The target is a DUF3240 domain-containing protein from the Telluria group, and the sequence considered here may represent a single domain of it.

Target sequence: MKPEPRFDTLLTLTLPAALEDDVLDFLLDHPQWAGGYTVTDAHGMGRGMRLSSTMEQVQGRRRSKQVAIAGQEESLRQLLAALAAQIPSSEVSYWLQPLTEFGRLA

The starting design is an 81-residue minibinder: SIKIIVATLEQMREFFRSVLRASEDPDNPKKVLSATVNLTERGPDATYYYLELVIKDENGNIFIEEYLFIIVSEETYEALQ

Predicted structure:
């Protein structure tokens, strides 16, 4: 195994709780693109403001999860393409951010 | 201390689902603040996953539960029972 891979990209997925099982199962099935991830609960973050009744209704019916995946850009883009093919949903959002550095303190 | 579990992949999947669903129950005083899964080693007869849960209890204390899942085939799992 190579020394600590140089992860240069962070992929963040936001998804409704109803799709959580499907997306996490997908990630476990494809360690070649991502060997690890962190899931956090996203509800209550800054969007507790009383917005339009439509947005409140959507958010009130669904909890959101965030999934953070560090990796190499090429691998994460392949992951995204395969995820979109297997779970085509407009309820899943993502963004890619460059990582200045990834490492382990010990 | 880390808990070591020999399981099939599906059993680990169900464990993870169960933990996350329990945290979403409003009557459950313990909340999972984050859950991390990492494949740590892929061997010829088993795959190793590290799971870490950061948990907040009813008093606001934060602690960590750590698991090492040793994932084997269904055939191997049954042979080990």
């Amino acid at each position: 195994m190579k020394p600590e891979p140089r992860f240069d990209t962070l992929l963040t997925l936001t998804l409704p709780a109803a799709l959580e099982d499907d997306v996490l199962d997908f990630l476990l099935d494809h360690p070649q693109w991502a060997g690890g991830y962190t899931v956090t609960d996203a509800h209550g973050m800054g969007r507790g403001m009383r917005l339009s009744s439509t947005m409140e209704q959507v958010q009130g019916r669904r909890r959101s999860k965030q999934v953070a995946i560090a990796g190499q850009e090429e691998s994460l883009r392949q992951l995204l393409a395969a995820l979109a093919a297997q779970i085509p949903s407009s309820e899943v959002s993502y963004w890619l951010q460059p990582l200045t550095e990834f490492g382990r303190l010990a | 201390s880390i808990k070591i579990i020999v399981a099939t992949l599906e059993q680990m999947r169900e464990f993870f689902r169960s933990v996350l669903r329990a945290s979403e129950d409003p009557d459950n005083p313990k909340k999972v603040l984050s859950a991390t899964v990492n494949l740590t080693e892929r061997g010829p007869d088993a795959t190793y996953y590290y799971l870490e849960l950061v948990i907040k209890d009813e008093n606001g204390n934060i602690f960590i539960e750590e698991y090492l899942f040793i994932i084997v085939s269904e055939e191997t799992y049954e042979a080990l029972q």

The site has two parts. A helical face of the target presents the acidic residues E20, D21, D25 and D29 around the hydrophobic L24 and L28. Beyond a loop containing P31 and G35, a strand from G36 to D41 offers its backbone for pairing. The binder sets its first helix against the helical face and its second strand along the target strand. All structures and effects described here are predictions, and none rests on experimental measurement. Each mutant is built from, and compared with, the best design at that point, termed the baseline.

## Mutant R21H

Binder R21, in the first helix, forms a salt bridge with target D21. With R21H introduced, the predicted affinity rises, and the mutant becomes the baseline. Histidine keeps the same partner through a hydrogen bond. Its shorter side chain may lose less freedom on binding, which could outweigh the loss of the ion pair.

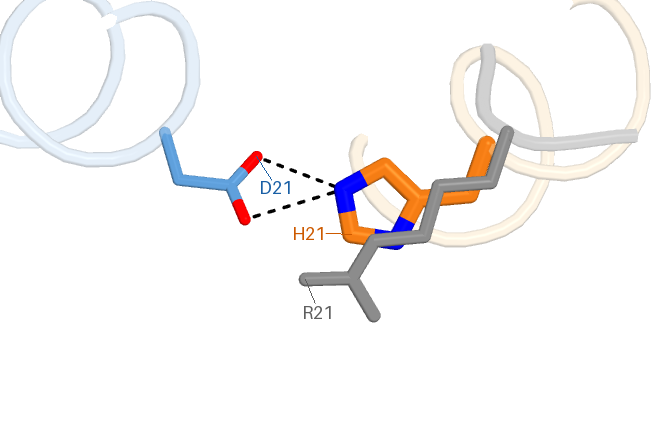
R21H beside target D21, with the old side chain in gray, the new one in orange and the target residue in blue. These views use one predicted model apiece and draw its polar contacts as dashes; the description keeps to bonds found in a majority of the models.

## Mutant L20H

The neighboring binder residue, L20, rests against target E20. In the model, L20H is a loss for binding and is not retained. Histidine still lies against E20 and adds a hydrogen bond to it, while binder R13 loses its hydrogen bond to the backbone of target D25. The new polar contact is probably a poor exchange for leucine's hydrophobic surface.

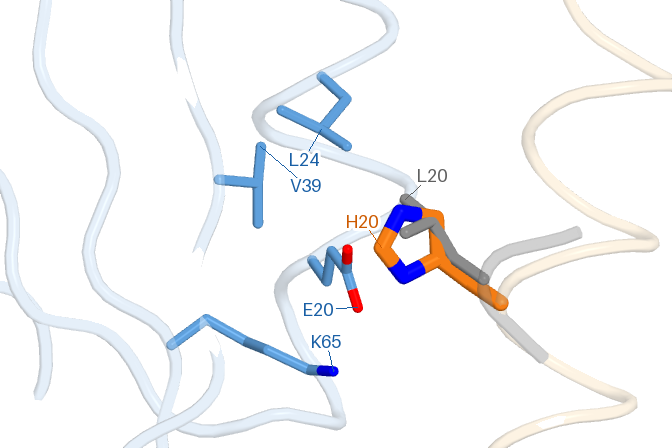
L20H with target E20, L24, V39 and K65.

## Mutant A35K

Binder A35, in the second strand, pairs through its backbone with target V39. Taken on its own, A35K is predicted to disfavor binding strongly, so alanine stays. Lysine preserves the pairing, contacts V39 and forms a salt bridge with target E20, but also approaches the like-charged target K65. Binder F16 loses contact with target Y37, and binder H21 loses its hydrogen bond to target D21, suggesting that the long side chain forces the interface to shift.

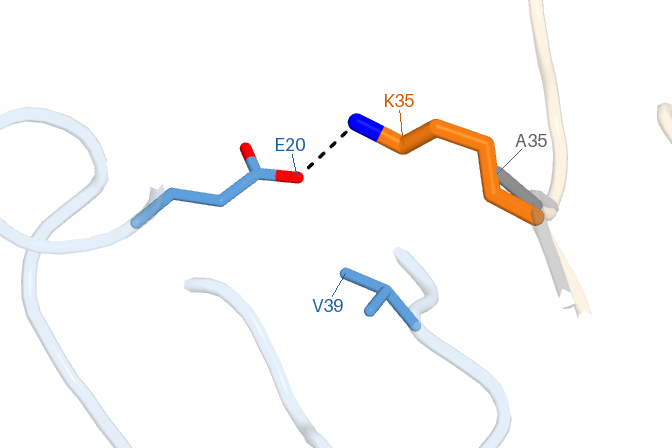
A35K near target E20 and V39, with the previous binder superposed on the new pose.

## Mutant V37T

Binder V37, further along the strand, both pairs with the backbone of target Y37 and packs against that residue. V37T appears to impair modelled binding and is set aside. Threonine retains both interactions, although binder R13 again loses its backbone hydrogen bond to target D25. Since valine and threonine are similar in shape, the likely cost is replacing a methyl group with a hydroxyl in nonpolar surroundings.

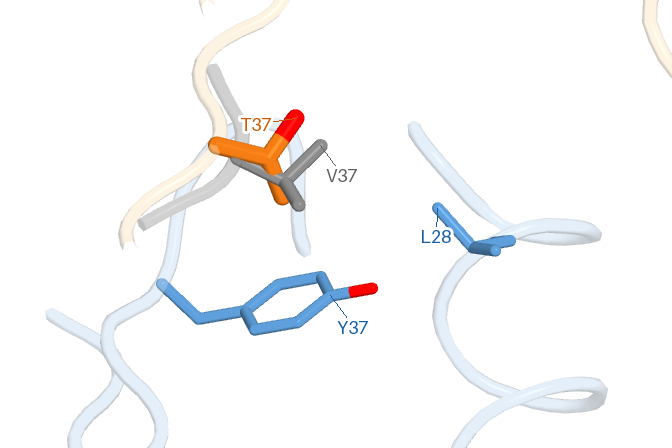
V37T with target L28 and Y37.

## Mutant N38L

Binder N38, also in the second strand, only grazes target G35, G36 and Y37. N38L is informative in that it leaves predicted binding about where it was, and the baseline stands. Leucine does settle against G36, but this added contact seems to contribute little.

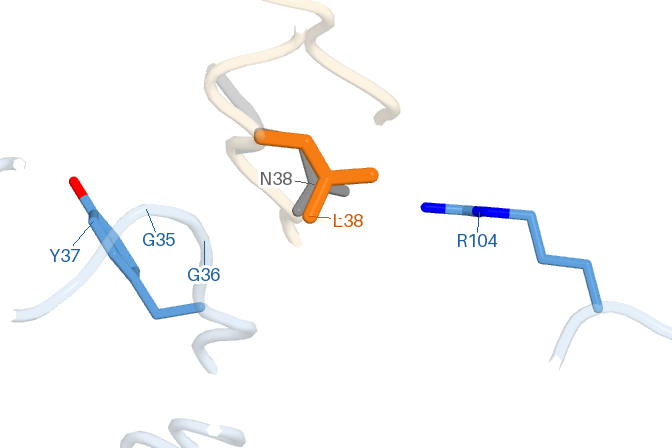
N38L with target G35, G36, Y37 and R104.

## Mutant R42I

Binder R42 lies late in the second strand, in marginal contact with target P31. Relative to the baseline, R42I gives a binder of similar predicted affinity and is not adopted. Isoleucine makes no persistent contact with the target, and binder L39 no longer packs against P31. Contact with this proline therefore seems to matter little.

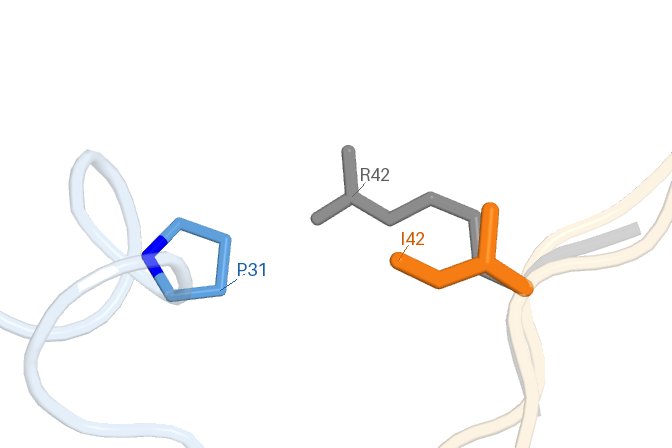
R42I beside target P31.

## Mutant R13K

Binder R13, in the first helix, lies against target D25 and L28, forms salt bridges with D25 and D29, and hydrogen-bonds to the D25 backbone. With R13K introduced, the computed affinity rises, making R13K/R21H the baseline. Lysine keeps the packing and the D29 salt bridge but gives up both polar links to D25, and binder R17 loses its salt bridge to target D21. These losses do not explain the improvement.

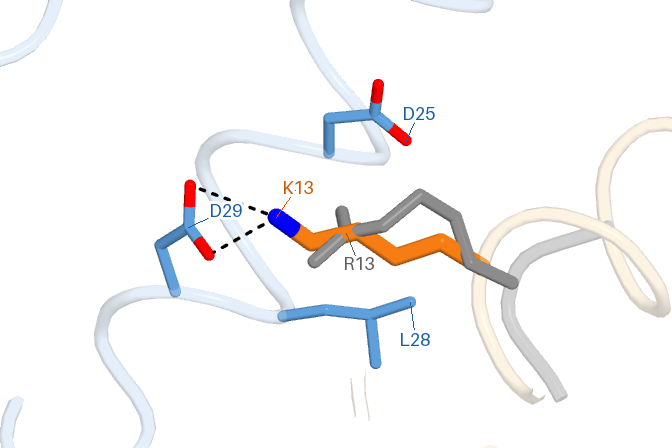
R13K with target D25, L28 and D29.

## Mutant L33E

Binder L33, early in the second strand, brushes target V39, T40 and D41. In the model, L33E is of little consequence for binding, and leucine is kept. Glutamate touches the same residues just as lightly, as might be expected of a peripheral position. The salt bridge between binder R17 and target D21 returns without evident benefit.

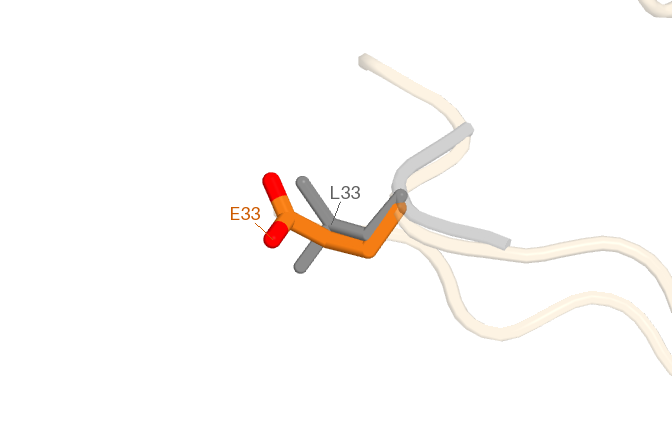
L33E, with no target residue near enough to be shown.

## Mutant A35W

A35W places a large aromatic ring on the binder strand, where alanine makes only its backbone pairing with target V39. Taken on its own, the mutation is predicted to weaken binding severely and is discarded. Tryptophan keeps the pairing and contacts target L24, Y37 and V39, while binder F16 trades its contact with target Y37 for one with L28. The ring probably crowds the space between the helices and the paired strands, despite the contacts it adds.

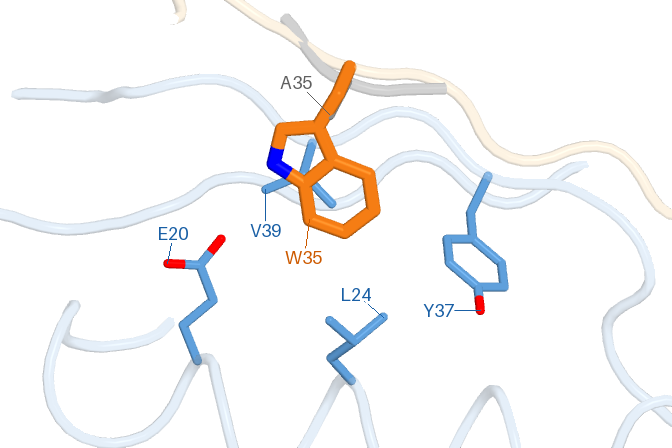
A35W with target E20, L24, Y37 and V39.

## Mutant V32R

Binder V32, near the start of the second strand, makes only glancing contact with target D41. V32R appears to impair modelled binding greatly, and valine remains. The mutant cannot be placed reliably on the target, so its contacts cannot be interpreted. One possibility is that valine, which favors strands, supports the binder's own fold in a way that arginine cannot.

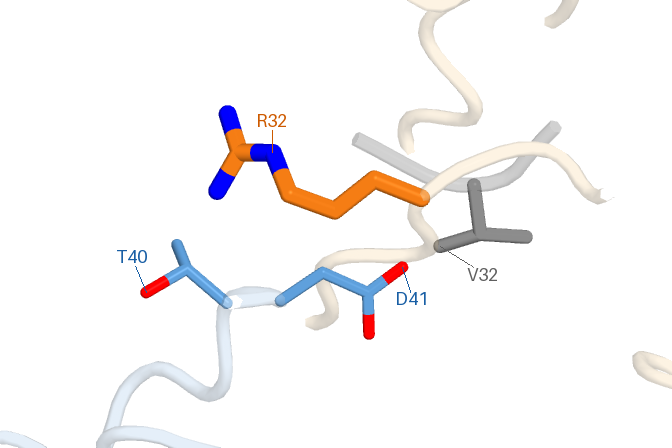
V32R near target T40 and D41, with the mutant superposed on the pose of the earlier design.

## Mutant F16L

Binder F16 projects from the first helix onto target L24 and Y37. F16L merits attention because it improves predicted binding, and R13K/F16L/R21H becomes the baseline. Leucine only skims target L28 and Y37, but binder L20 now reaches target V39. A smaller hydrophobic residue may allow its neighbors to fit the target more closely.

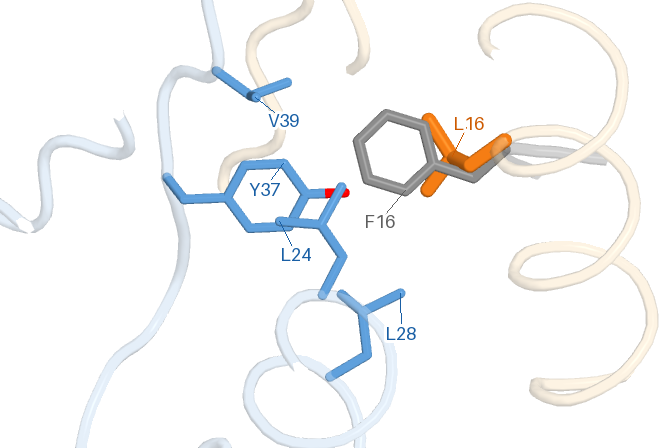
F16L with target L24, L28, Y37 and V39.

## Mutant V37A

V37A shortens the binder strand residue that pairs with and leans on target Y37. Relative to the baseline, the mutant is predicted to be a poorer binder and is not carried forward. Alanine maintains both interactions with Y37, but binder L20 loses contact with target E20. Together with V37T, this suggests that the position benefits from the full nonpolar surface of valine.

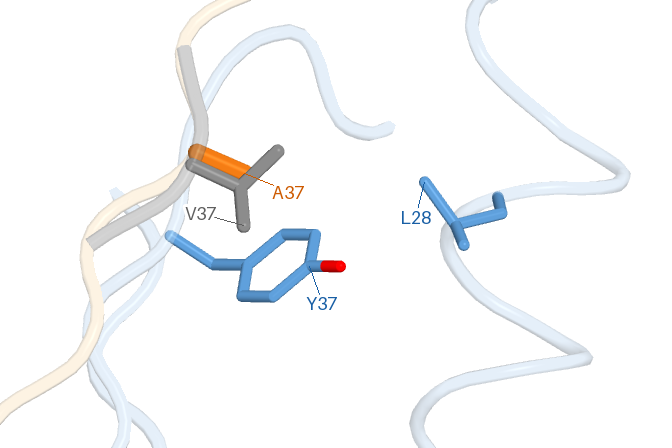
V37A with target L28 and Y37.

## Mutant A35K on R13K/F16L/R21H

Lysine again replaces binder A35, the backbone partner of target V39, now with the smaller L16 in the binder helix. With A35K introduced, the predicted affinity falls sharply, and the baseline is unchanged. Lysine again pairs with and contacts V39 and forms a salt bridge with target E20, while binder L20 loses its contact with V39. No close approach to target K65 is seen this time, so bulk is a more consistent explanation than charge repulsion.

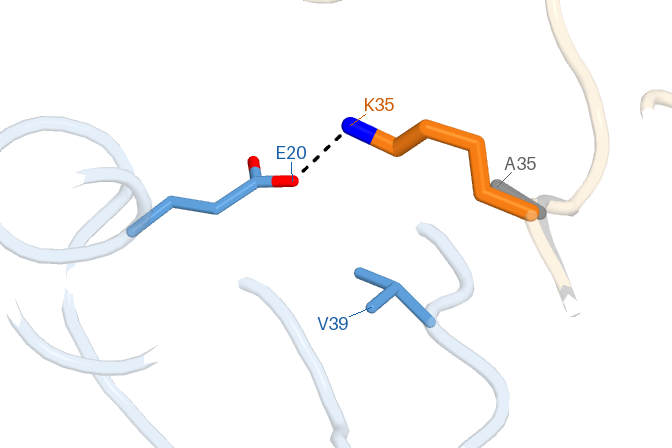
A35K with target E20 and V39.

## Mutant R42K

In the current baseline, R42 of the binder strand rests on target P31. In the model, R42K makes little difference to binding, so arginine is retained. Lysine has no lasting contact with the target, which, as with R42I, suggests that the P31 contact is dispensable.

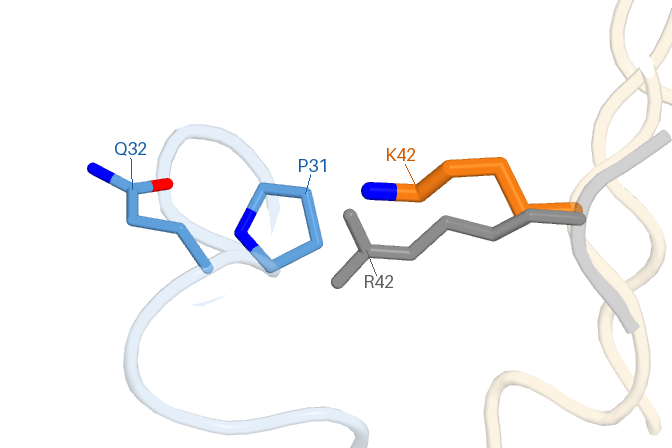
R42K with target P31 and Q32.

## Mutant L9M

Binder L9, early in the first helix, lies just within reach of target L28 and D29. Taken on its own, L9M is predicted to be neutral for binding and is not kept. Methionine touches L28 only lightly, so it probably buries little extra surface. Binder E10 no longer sits close to the like-charged target D29, but no gain follows.

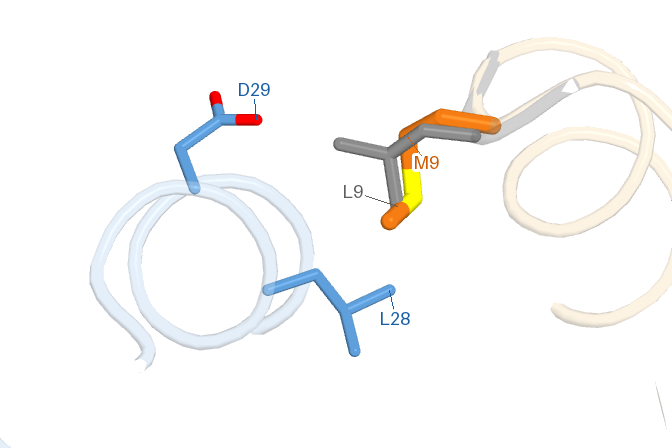
L9M with target L28 and D29.

## Mutant A35M

A35M introduces a flexible, uncharged side chain where binder alanine pairs with target V39. The mutation appears to impair modelled binding and is not adopted. Methionine retains the backbone pairing without adding contacts of its own, and binder L20 again loses V39. The penalty is milder than with lysine or tryptophan, consistent with a confined space that tolerates a pliable nonpolar chain somewhat better than a charge or a rigid ring.

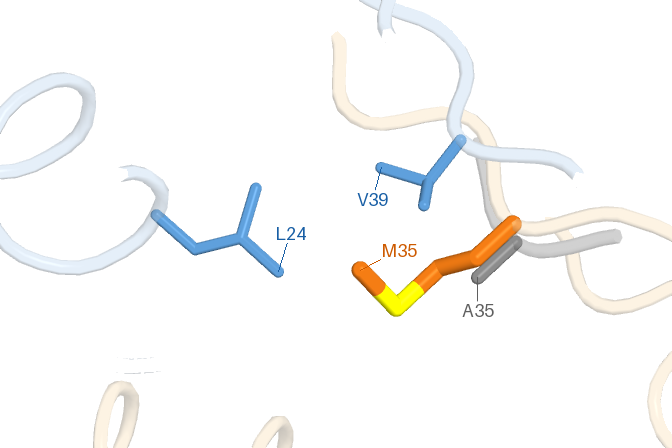
A35M with target L24 and V39.

## The resulting design and the preferences of the site

The best design of the series carries R13K/F16L/R21H. It is predicted to bind far better than the starting design, and its interface is modelled with confidence.

Final sequence: SIKIIVATLEQMKEFLRSVLHASEDPDNPKKVLSATVNLTERGPDATYYYLELVIKDENGNIFIEEYLFIIVSEETYEALQ

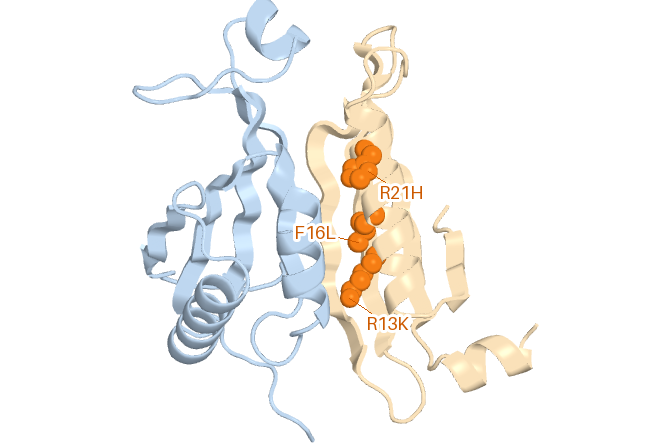
The whole final complex, with the target in pale blue, the binder in pale orange and the side chains that differ from the start as orange spheres.

The predictions favor a binder that pairs with the target strand while laying a helix across the acidic face. Binder A35, V37 and L39 form backbone hydrogen bonds with target V39, Y37 and G35, respectively, and binder T36 hydrogen-bonds to target T38. Binder position 35 does best when small, since every larger residue tried is worse, even with added contacts. Position 37 prefers valine to a smaller or more polar residue.

On the binder helix, the favored residues are lysine at 13, paired with target D29, histidine at 21, hydrogen-bonded to target D21, and leucine at both 16 and 20. Binder M12 covers target L28, while binder R17 and E24 form salt bridges with target D25 and K65, although these binder positions are not tested by mutation.

The substitutions tried at binder positions 9, 33, 38 and 42 have little predicted effect. Light contact does not guarantee tolerance, however, as V32R shows. The predictions argue against arginine at binder position 32, histidine at 20, a loss of nonpolar surface at 37 and, most consistently, added bulk at 35.